# Antibody variants against a DUF6504 domain-containing protein

The target was a DUF6504 domain-containing protein from Micrococcales: MRRCAEAVEVRTVQEIGAERPDAFVWRGRLYVVCEVVDRWFRRHPWWRHVTEDDGLAWETGADETVWRVEARAGRHQPMGVFDLVAPPAGVAAGWQLDRVLD

The starting antibody Fv, numbered sequentially along each chain, was: VH: QVQLQQSGPRLVRPSQTLSLTCAISGDSITRASVDWSWIRQSPSRGLEWLGRTYYNSQWYNDYAVSVKSRITVNPDTSRNQFTLQLNSVTPEDTALYYCARENEIVKGPTKVIDYWGQGTLVTVSS VL: QSALTQPASVSGSPGQSITISCTGTSSNVGGFNSVSWYQQHPDKAPKVLLYEYSKRASGVSSRFSGSKSGNTASLTISGLQAEDQADYHCSSFGRDFTWVFGGGTKLTVL

A model of the two together, with the target as the first chain:
């Protein structure tokens, strides 16, 4: 298991009440999400919003959504497990790749 | 700018091997964000993706089920080109063959086929 | 035959709008997969117009737009011009990393 803190571009599809990830680019390769393993919420590090003093960030929810997904970068590439973190609604930030589980 | 230049014979006899080459300029065959593929087009089947080669720490191939028993796509890094070999051809393999680049679009993110060779009409006939 | 169904032909007059459909299944159009559209003029290789249903490739006119509803993706060409007379192909890229194409649609500008 490796912790990361890498910004990633994530494609989502709309499902019941949520935007679920279905693809992302990491280190120059397209990863296709094959399965969502788990999803949970965690408290966003609010101190980063305070130091940036962004008015929008003050007025939005603080929780991040963590998506644990199985994904691969090619048909013959090994399936990996990844924790993708969606920013809280209204926060001016993109998705992050938080962990790569071996 | 990326250009794909095809070469190879245009007439192949039944049961022989169809062989085409695609030379790449303006890009590298080992670039991580791209895959290199062959696609053919015929009046009866339209556009048909055949297979690819790509580099990710080593070379990999993916082939369409319809041809996987007969197809090989080989990279040549020293010449920055890749080849198609299709064995045991029949008249059903008569088609316009394209090489192509499968490129990732980060803002999607997704894949697209963004550069195509000029096309080679290959006729399989006795 | 083709996993994606397109009309064989459509026609329109200059200045009109036309729509070309691409119908598949929940596994290639309606679900996870990404759909792209290609334009092919006679004796030329295809050229990408749209990707991810509605996003325009670099240099593509805003007259080309796309959408998805259920298992059907659509390409709309507004302000039809003579130069738009071509074949149009939809394709999907799947979770198995393979491409499938529609049968193609011949657009005639009257």
């Amino acid at each position: 298991m490796r912790r990361c803190a890498e910004a990633v571009e994530v494609r989502t599809v709309q499902e019941i009440g949520a935007e679920r990830p279905d693809a992302f680019v990491w280190r120059g390769r397209l990863y296709v999400v094959c399965e969502v393993v788990d999803r949970w919420f965690r408290r966003h590090p609010w101190w980063r919003h305070v130091t940036e003093d962004d008015g929008l960030a003050w007025e939005t929810g603080a929780d991040e959504t963590v998506w644990r997904v199985e994904a691969r970068a090619g048909r013959h590439q090994p399936m990996g497990v990844f924790d993708l973190v969606a920013p809280p609604a209204g926060v001016a930030a993109g998705w992050q790749l938080d962990r790569v589980l071996d | 700018q990326v250009q794909l230049q095809q070469s190879g014979p245009r007439l192949v006899r039944p049961s022989q091997t169809l062989s085409l080459t695609c030379a790449i300029s303006g890009d590298s065959i080992t670039r991580a964000s791209v895959d290199w593929s062959w696609i053919r087009q015929s009046p009866s089947r339209g556009l048909e993706w055949l297979g690819r080669t790509y580099y990710n720490s080593q070379w990999y191939n993916d082939y369409a089920v319809s041809v996987k028993s007969r197809i090989t796509v080989n990279p040549d890094t020293s010449r920055n080109q890749f080849t198609l070999q299709l064995n045991s051809v029949t008249p059903e393999d008569t088609a316009l063959y394209y090489c192509a680049r499968e490129n990732e679009i980060v803002k999607g993110p997704t894949k697209v086929i963004d550069y195509w060779g000029q096309g080679t009409l290959v006729t399989v006939s006795s | 035959q083709s996993a994606l169904t397109q009309p064989a032909s459509v026609s329109g007059s200059p200045g009109q709008s036309i729509t070309i459909s691409c119908t598949g299944t929940s596994s290639n159009v309606g679900g996870f997969n990404s759909v792209s559209w290609y334009q092919q003029h006679p004796d030329k290789a295809p050229k990408v117009l749209l990707y991810e249903y509605s996003k325009r490739a670099s240099g593509v006119s805003s007259r080309f737009s796309g959408s998805k509803s259920g298992n059907t993706a659509s390409l709309t060409i507004s302000g039809l011009q003579a130069e738009d007379q071509a074949d149009y192909h939809c394709s999907s890229f799947g979770r198995d990393f393979t491409w499938v194409f529609g049968g193609g649609t011949k657009l005639t500008v009257l």

Every structure and outcome here came from computer prediction, and no binding was measured.

## The CDR3 loops

We began with VH Gly108Arg in CDR-H3, and predicted binding was essentially unchanged. The glycine had only grazed target Arg11, and the much longer arginine merely brushed target Val10 and Arg11. The starting sequence remained the best design so far.

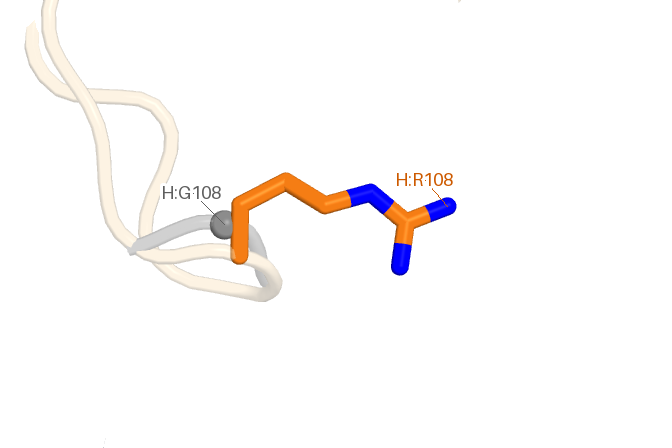
VH Gly108Arg, with the old residue in gray and the new in orange; target residues, blue in close-ups, are too distant to be drawn here. These views use one predicted model apiece and draw its polar contacts as dashes; the text follows the consensus of the predictions, so the two can differ.

In round two, VL Phe97Glu in CDR-L3 sharply reduced predicted binding. The phenylalanine had rested against target Val32 and the stretch from Arg72 to Arg75, whereas the glutamate variant could not be placed reliably. An acid might seem a good match for those arginines, but the site apparently needed the ring's broad nonpolar face.

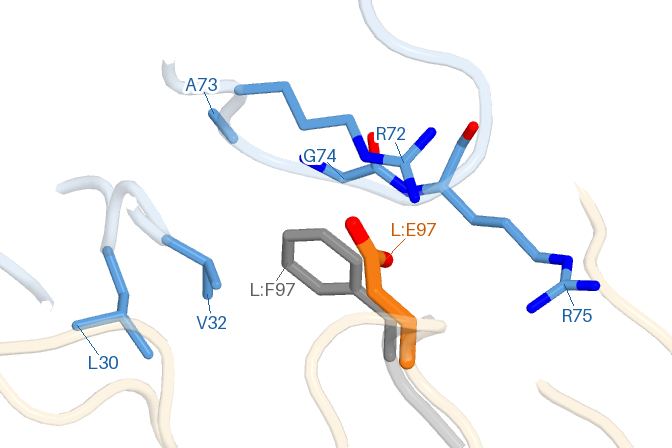
VL Phe97Glu, overlaid on the earlier design's pose, with target Leu30, Val32 and Arg72 to Arg75.

VH Val106Ile, in CDR-H3, left predicted binding about the same. Both side chains lay against target Glu9, so the extra carbon seemed to find nothing new to touch. Valine stayed.

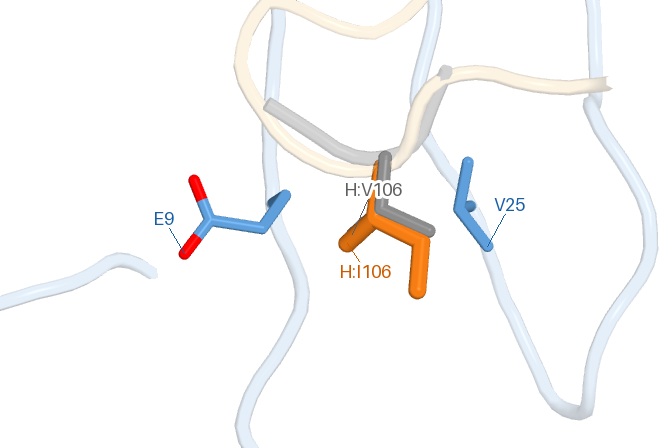
VH Val106Ile beside target Glu9 and Val25.

Further along that loop, VH Lys111Ile underperformed badly in silico. The lysine had leaned on target Leu30, with its positive charge close to that of target Arg29. Removing a repulsion sounded helpful, yet the variant had no dependable binding pose. The contacts did not explain so large a loss, and lysine was retained.

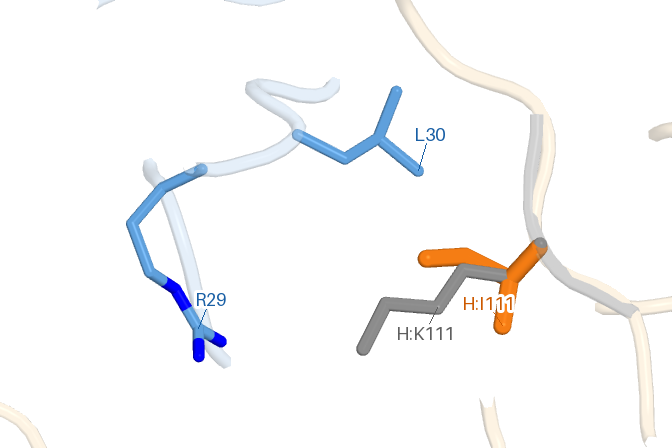
VH Lys111Ile, overlaid on the earlier design's pose, with target Arg29 and Leu30.

With VL Phe93Met in CDR-L3, predicted binding was effectively unchanged. Either side chain made only glancing contact with target Leu30. Nearby, VL Asn33 reached target Arg11 and Val13, and VL Arg95 formed a salt bridge with target Asp22, but these gains brought no net benefit and the replacement was not kept.

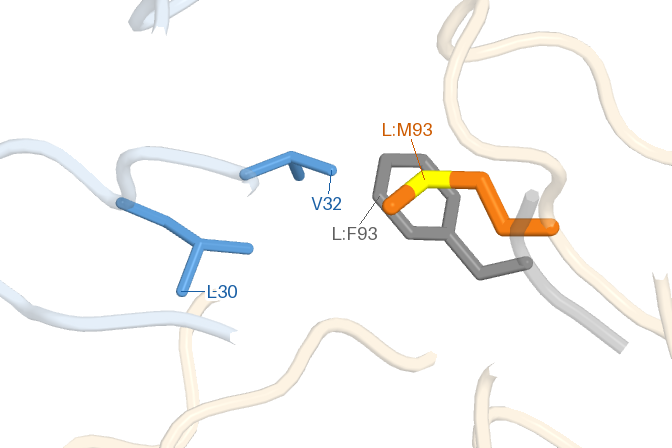
VL Phe93Met near target Leu30 and Val32.

Round six tried VL Phe97Leu, which reduced predicted binding. The ring's contacts with target Val32 and Arg72 to Arg75 gave way to an uncertain pose. Since leucine is also hydrophobic, the result suggested that size and flatness mattered here too.

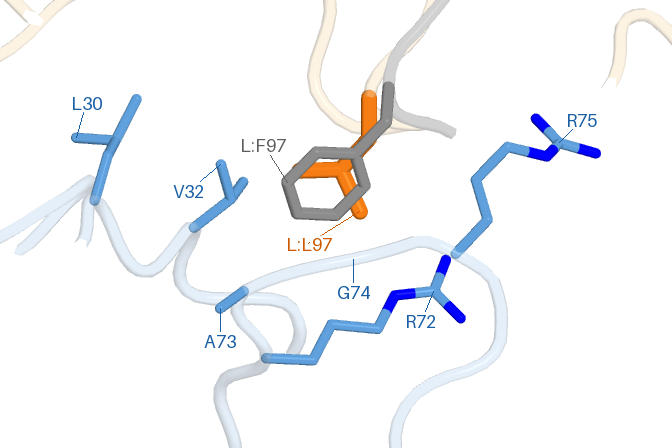
VL Phe97Leu among target Leu30, Val32 and Arg72 to Arg75.

## Around target Arg11 and Leu30

VL Asn33Gly, in CDR-L1, outperformed the starting design in silico. The asparagine had made no consistent contact, while the glycine formed a backbone hydrogen bond with target Arg11. Glycine's flexibility may have let the loop settle closer. Elsewhere, VH Glu104 traded its contact with target Val25 for a salt bridge to Arg29, and VH Asp62 lost a hydrogen bond to target His76. This became the best design so far.

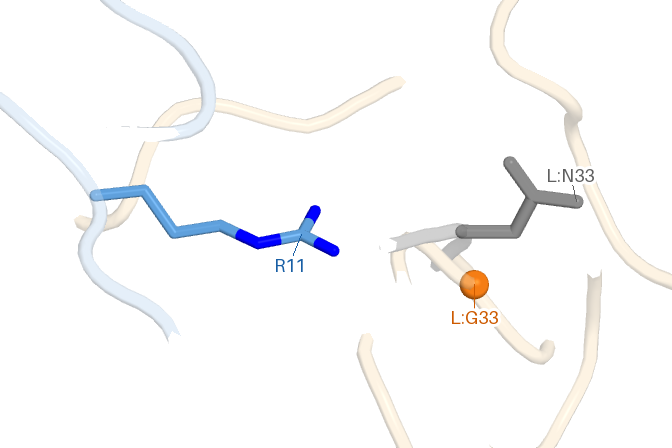
VL Asn33Gly next to target Arg11.

On that background, round eight repeated VH Gly108Arg, and predicted binding improved. The glycine had no stable contact, and the arginine again only skimmed target Val10 and Arg11. The gains lay in the framework, where VH Asp62 met target Gly74 and VH Tyr63 made backbone hydrogen bonds to target Arg75 and His76. The benefit therefore looked indirect, and apparently depended on VL Gly33. Both replacements were carried forward.

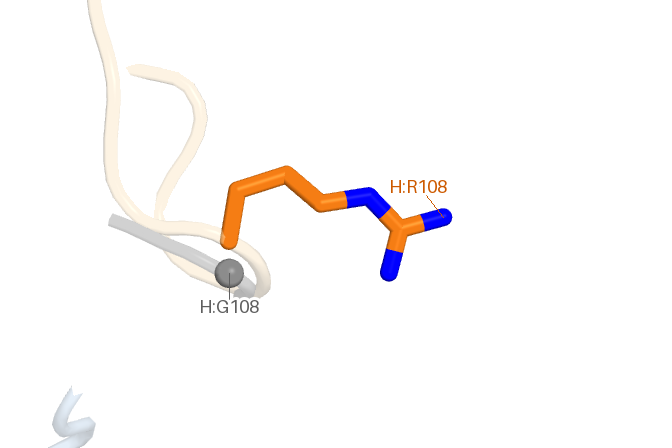
VH Gly108Arg, with no target residue near enough to be drawn.

Next came VL Phe93Leu, which greatly reduced predicted binding. In the best design so far, this phenylalanine sat against target Leu30, which leucine scarcely reached. The newly gained contacts of VH Asp62 and Tyr63 also disappeared. Methionine may have been tolerated earlier because it is longer and more flexible, or because the position was less engaged then.

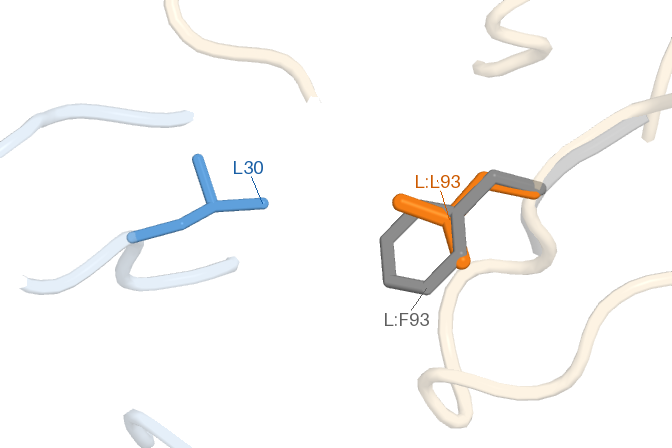
VL Phe93Leu beside target Leu30.

VH Pro109Met, in CDR-H3, underperformed by a wide margin in silico. The proline had nestled among target Val10, Arg11, Ala23, Phe24, Val25 and Leu30, with a backbone hydrogen bond to Arg11. Methionine yielded no trustworthy pose. Proline's compact ring probably both fitted this largely nonpolar patch and held the loop in shape.

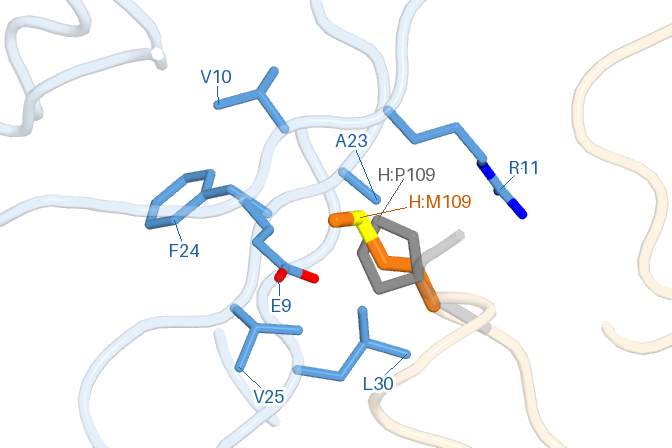
VH Pro109Met among target Glu9 to Arg11, Ala23 to Val25 and Leu30.

## Around target Arg29 and the Arg75 loop

Predicted binding was reduced by VH Asn61Asp in CDR-H2. Both residues hardly touched target His76, but neighboring VH Asp62 lost its hold on target Gly74 and Arg75, and VH Tyr63 lost its bond to target His76. The added charge may have disturbed this segment. A new salt bridge between VL Glu52 and target Arg11 did not compensate.

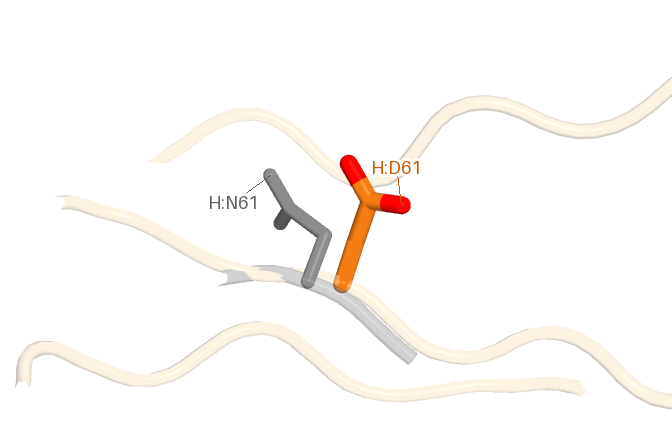
VH Asn61Asp, with no target residue within drawing range.

In round twelve, VH Glu104Asp in CDR-H3 underperformed in silico. The glutamate had lain against target Arg29 and Leu30 and hydrogen-bonded to the Leu30 backbone. Aspartate preserved the Leu30 interactions but lost Arg29, plausibly because it was shorter. VH Asn56 also left target Arg29, bonding to Gln77 instead, and VH Asp62 lost contacts with target Gly74 and Arg75.

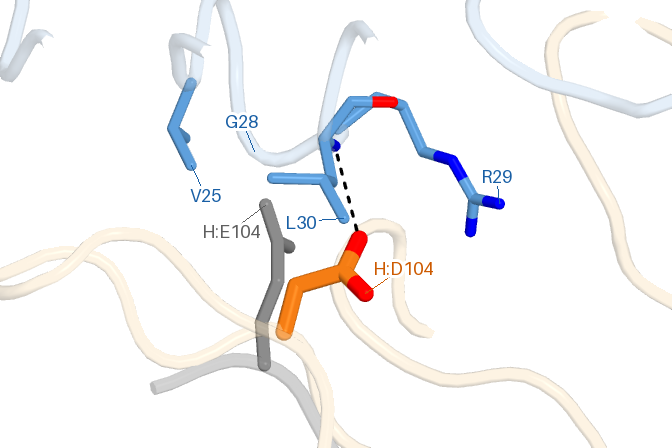
VH Glu104Asp with target Val25, Gly28, Arg29 and Leu30.

Back in CDR-H2, VH Asn56Glu strongly reduced predicted binding. The asparagine had simply rested on target Arg29, and the glutamate made a salt bridge with it. Although other polar contacts appeared as well, VH Tyr54 lost its hydrogen bond to target Gln77, and VH Asp62 lost its contacts with target Gly74 and the Arg75 backbone. Accommodating the longer, charged side chain seemed to cost more than the bridge returned.

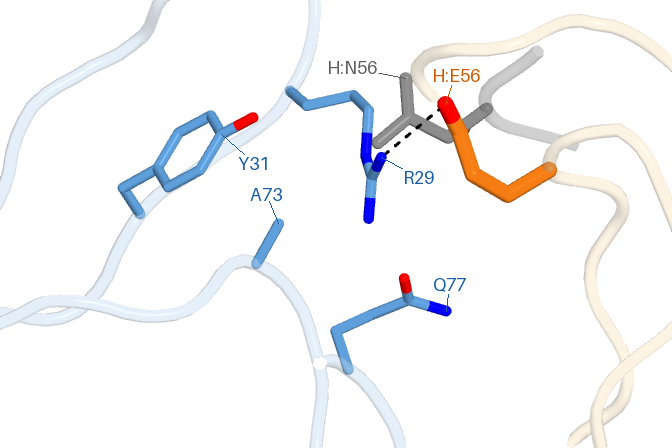
VH Asn56Glu near target Arg29, Tyr31, Ala73 and Gln77.

VL Asp96Gln, in CDR-L3, underperformed the best design so far in silico. Glutamine kept the backbone hydrogen bond to target Arg75, but exchanged the salt bridge with that residue for a hydrogen bond to target Arg72. VH framework contacts with target Gly74 and Arg75 were lost too. A neutral amide was apparently a poor substitute for the negative charge.

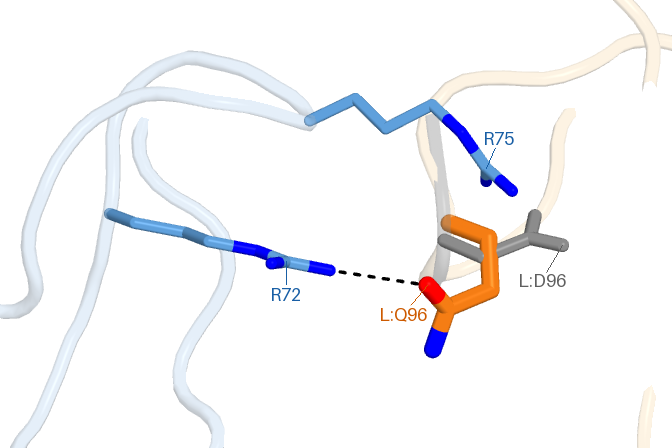
VL Asp96Gln with target Arg72 and Arg75.

Round fifteen brought VH Tyr54Glu in CDR-H2, and predicted binding was reduced. The tyrosine had pressed against target Arg29 and hydrogen-bonded to Gln77, while glutamate only grazed target Gly74 and Gln77. Its neighbors found new contacts, but the salt bridge from VH Asp35 to target Arg29 was lost. The aromatic ring may have helped hold that arginine in position.

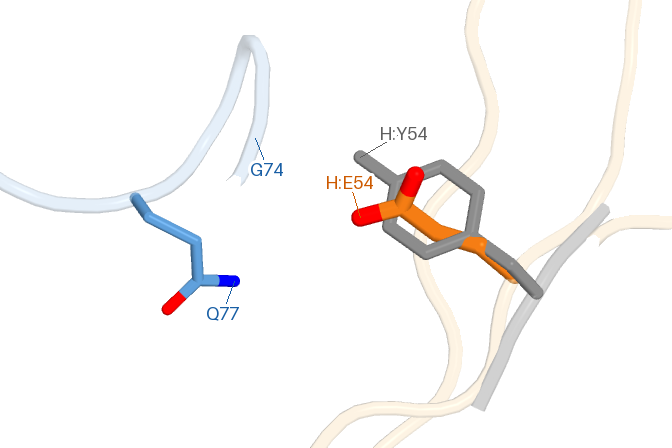
VH Tyr54Glu, with the old binder overlaid on the new pose, near target Gly74 and Gln77.

## Along the target strands at Val25 and Val32

VL Phe97Tyr underperformed in silico. Tyrosine preserved the ring's contacts and added hydrogen bonds to the target backbone at Leu30, Val32 and Arg72. However, VH Pro109 lost its bond to target Arg11, and the VH framework lost contacts with target Gly74 and His76. Burying a hydroxyl means stripping away its water, and that cost, or a small shift in the pose, may have outweighed the new bonds.

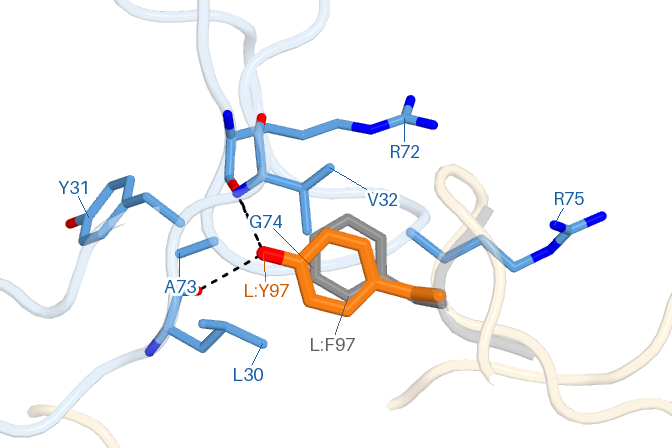
VL Phe97Tyr among target Leu30 to Val32 and Arg72 to Arg75.

With VH Glu104Val, predicted binding improved. Valine gave up the glutamate's contacts with target Arg29 and Leu30, including the hydrogen bond, and settled against target Val25. VH Ser33 also met target Gly28, although VH Pro109 lost its bond to target Arg11. Since aspartate had done worse, the benefit probably came from nonpolar packing rather than shortening alone. The replacement joined the best design so far.

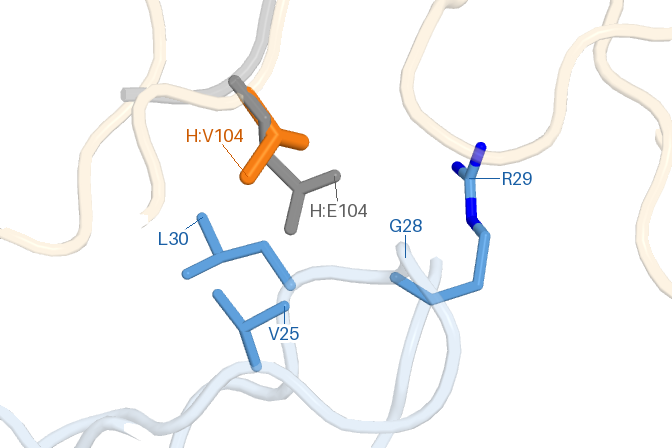
VH Glu104Val with target Val25, Gly28, Arg29 and Leu30.

Round eighteen, VL Phe97Asn, reduced predicted binding. The small polar side chain still touched target Gly74 and Arg75, but no longer reached Val32, Arg72 or Ala73. A new hydrogen bond from VH Asp62 to the backbone of target His76 apparently could not offset the lost surface, and phenylalanine stayed.

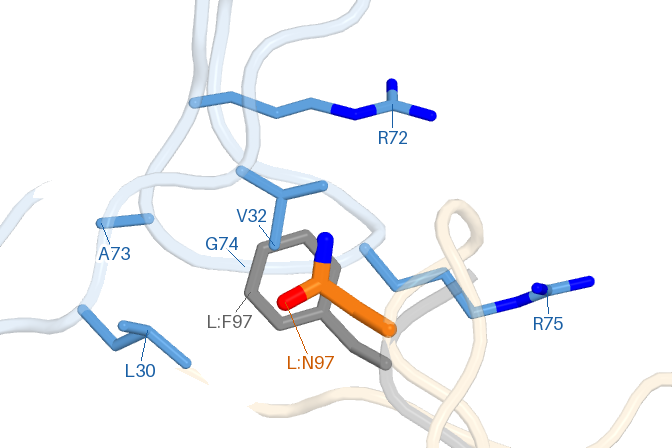
VL Phe97Asn among target Leu30, Val32 and Arg72 to Arg75.

## The whole interface

The best design overall combined VL Asn33Gly, VH Gly108Arg and VH Glu104Val. It far outperformed the start in silico, and its interface was predicted with confidence.

Its sequence was: VH: QVQLQQSGPRLVRPSQTLSLTCAISGDSITRASVDWSWIRQSPSRGLEWLGRTYYNSQWYNDYAVSVKSRITVNPDTSRNQFTLQLNSVTPEDTALYYCARENVIVKRPTKVIDYWGQGTLVTVSS VL: QSALTQPASVSGSPGQSITISCTGTSSNVGGFGSVSWYQQHPDKAPKVLLYEYSKRASGVSSRFSGSKSGNTASLTISGLQAEDQADYHCSSFGRDFTWVFGGGTKLTVL

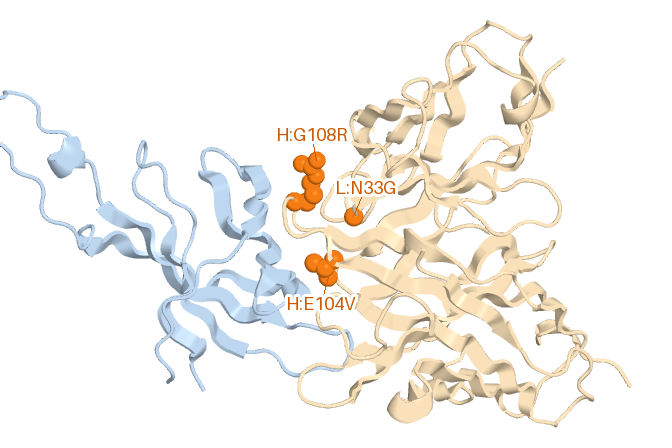
The whole final complex, with the target in pale blue, the binder in pale orange and the side chains that differ from the start as orange spheres.

So what did this target want from a binder? The predictions favored well-fitted nonpolar side chains on its strands: proline at VH 109 against the patch around target Phe24 and Leu30, valine at VH 104 against target Val25, and phenylalanine at VL 97 spanning target Val32 and Arg72 to Arg75. They also favored glycine at VL 33 and, with that in place, arginine at VH 108, though neither was a major contact in the final complex.

Around that core, the favored design met target Arg29 with VH Asp35, aromatic VH Tyr54 and neutral VH Asn56. It held the target's Arg75 loop with acidic VL Asp96 and the framework residues VH Asp62 and Tyr63, whose contacts slipped in many of the poorer variants. VH 106 accepted either valine or isoleucine.

The predictions argued against isoleucine in place of VH Lys111, leucine at VL 93, methionine at VH 109 and every alternative tried at VL 97, even tyrosine. They also argued against adding acids simply because the site was rich in arginine: each one introduced reduced predicted binding, even when it formed a salt bridge.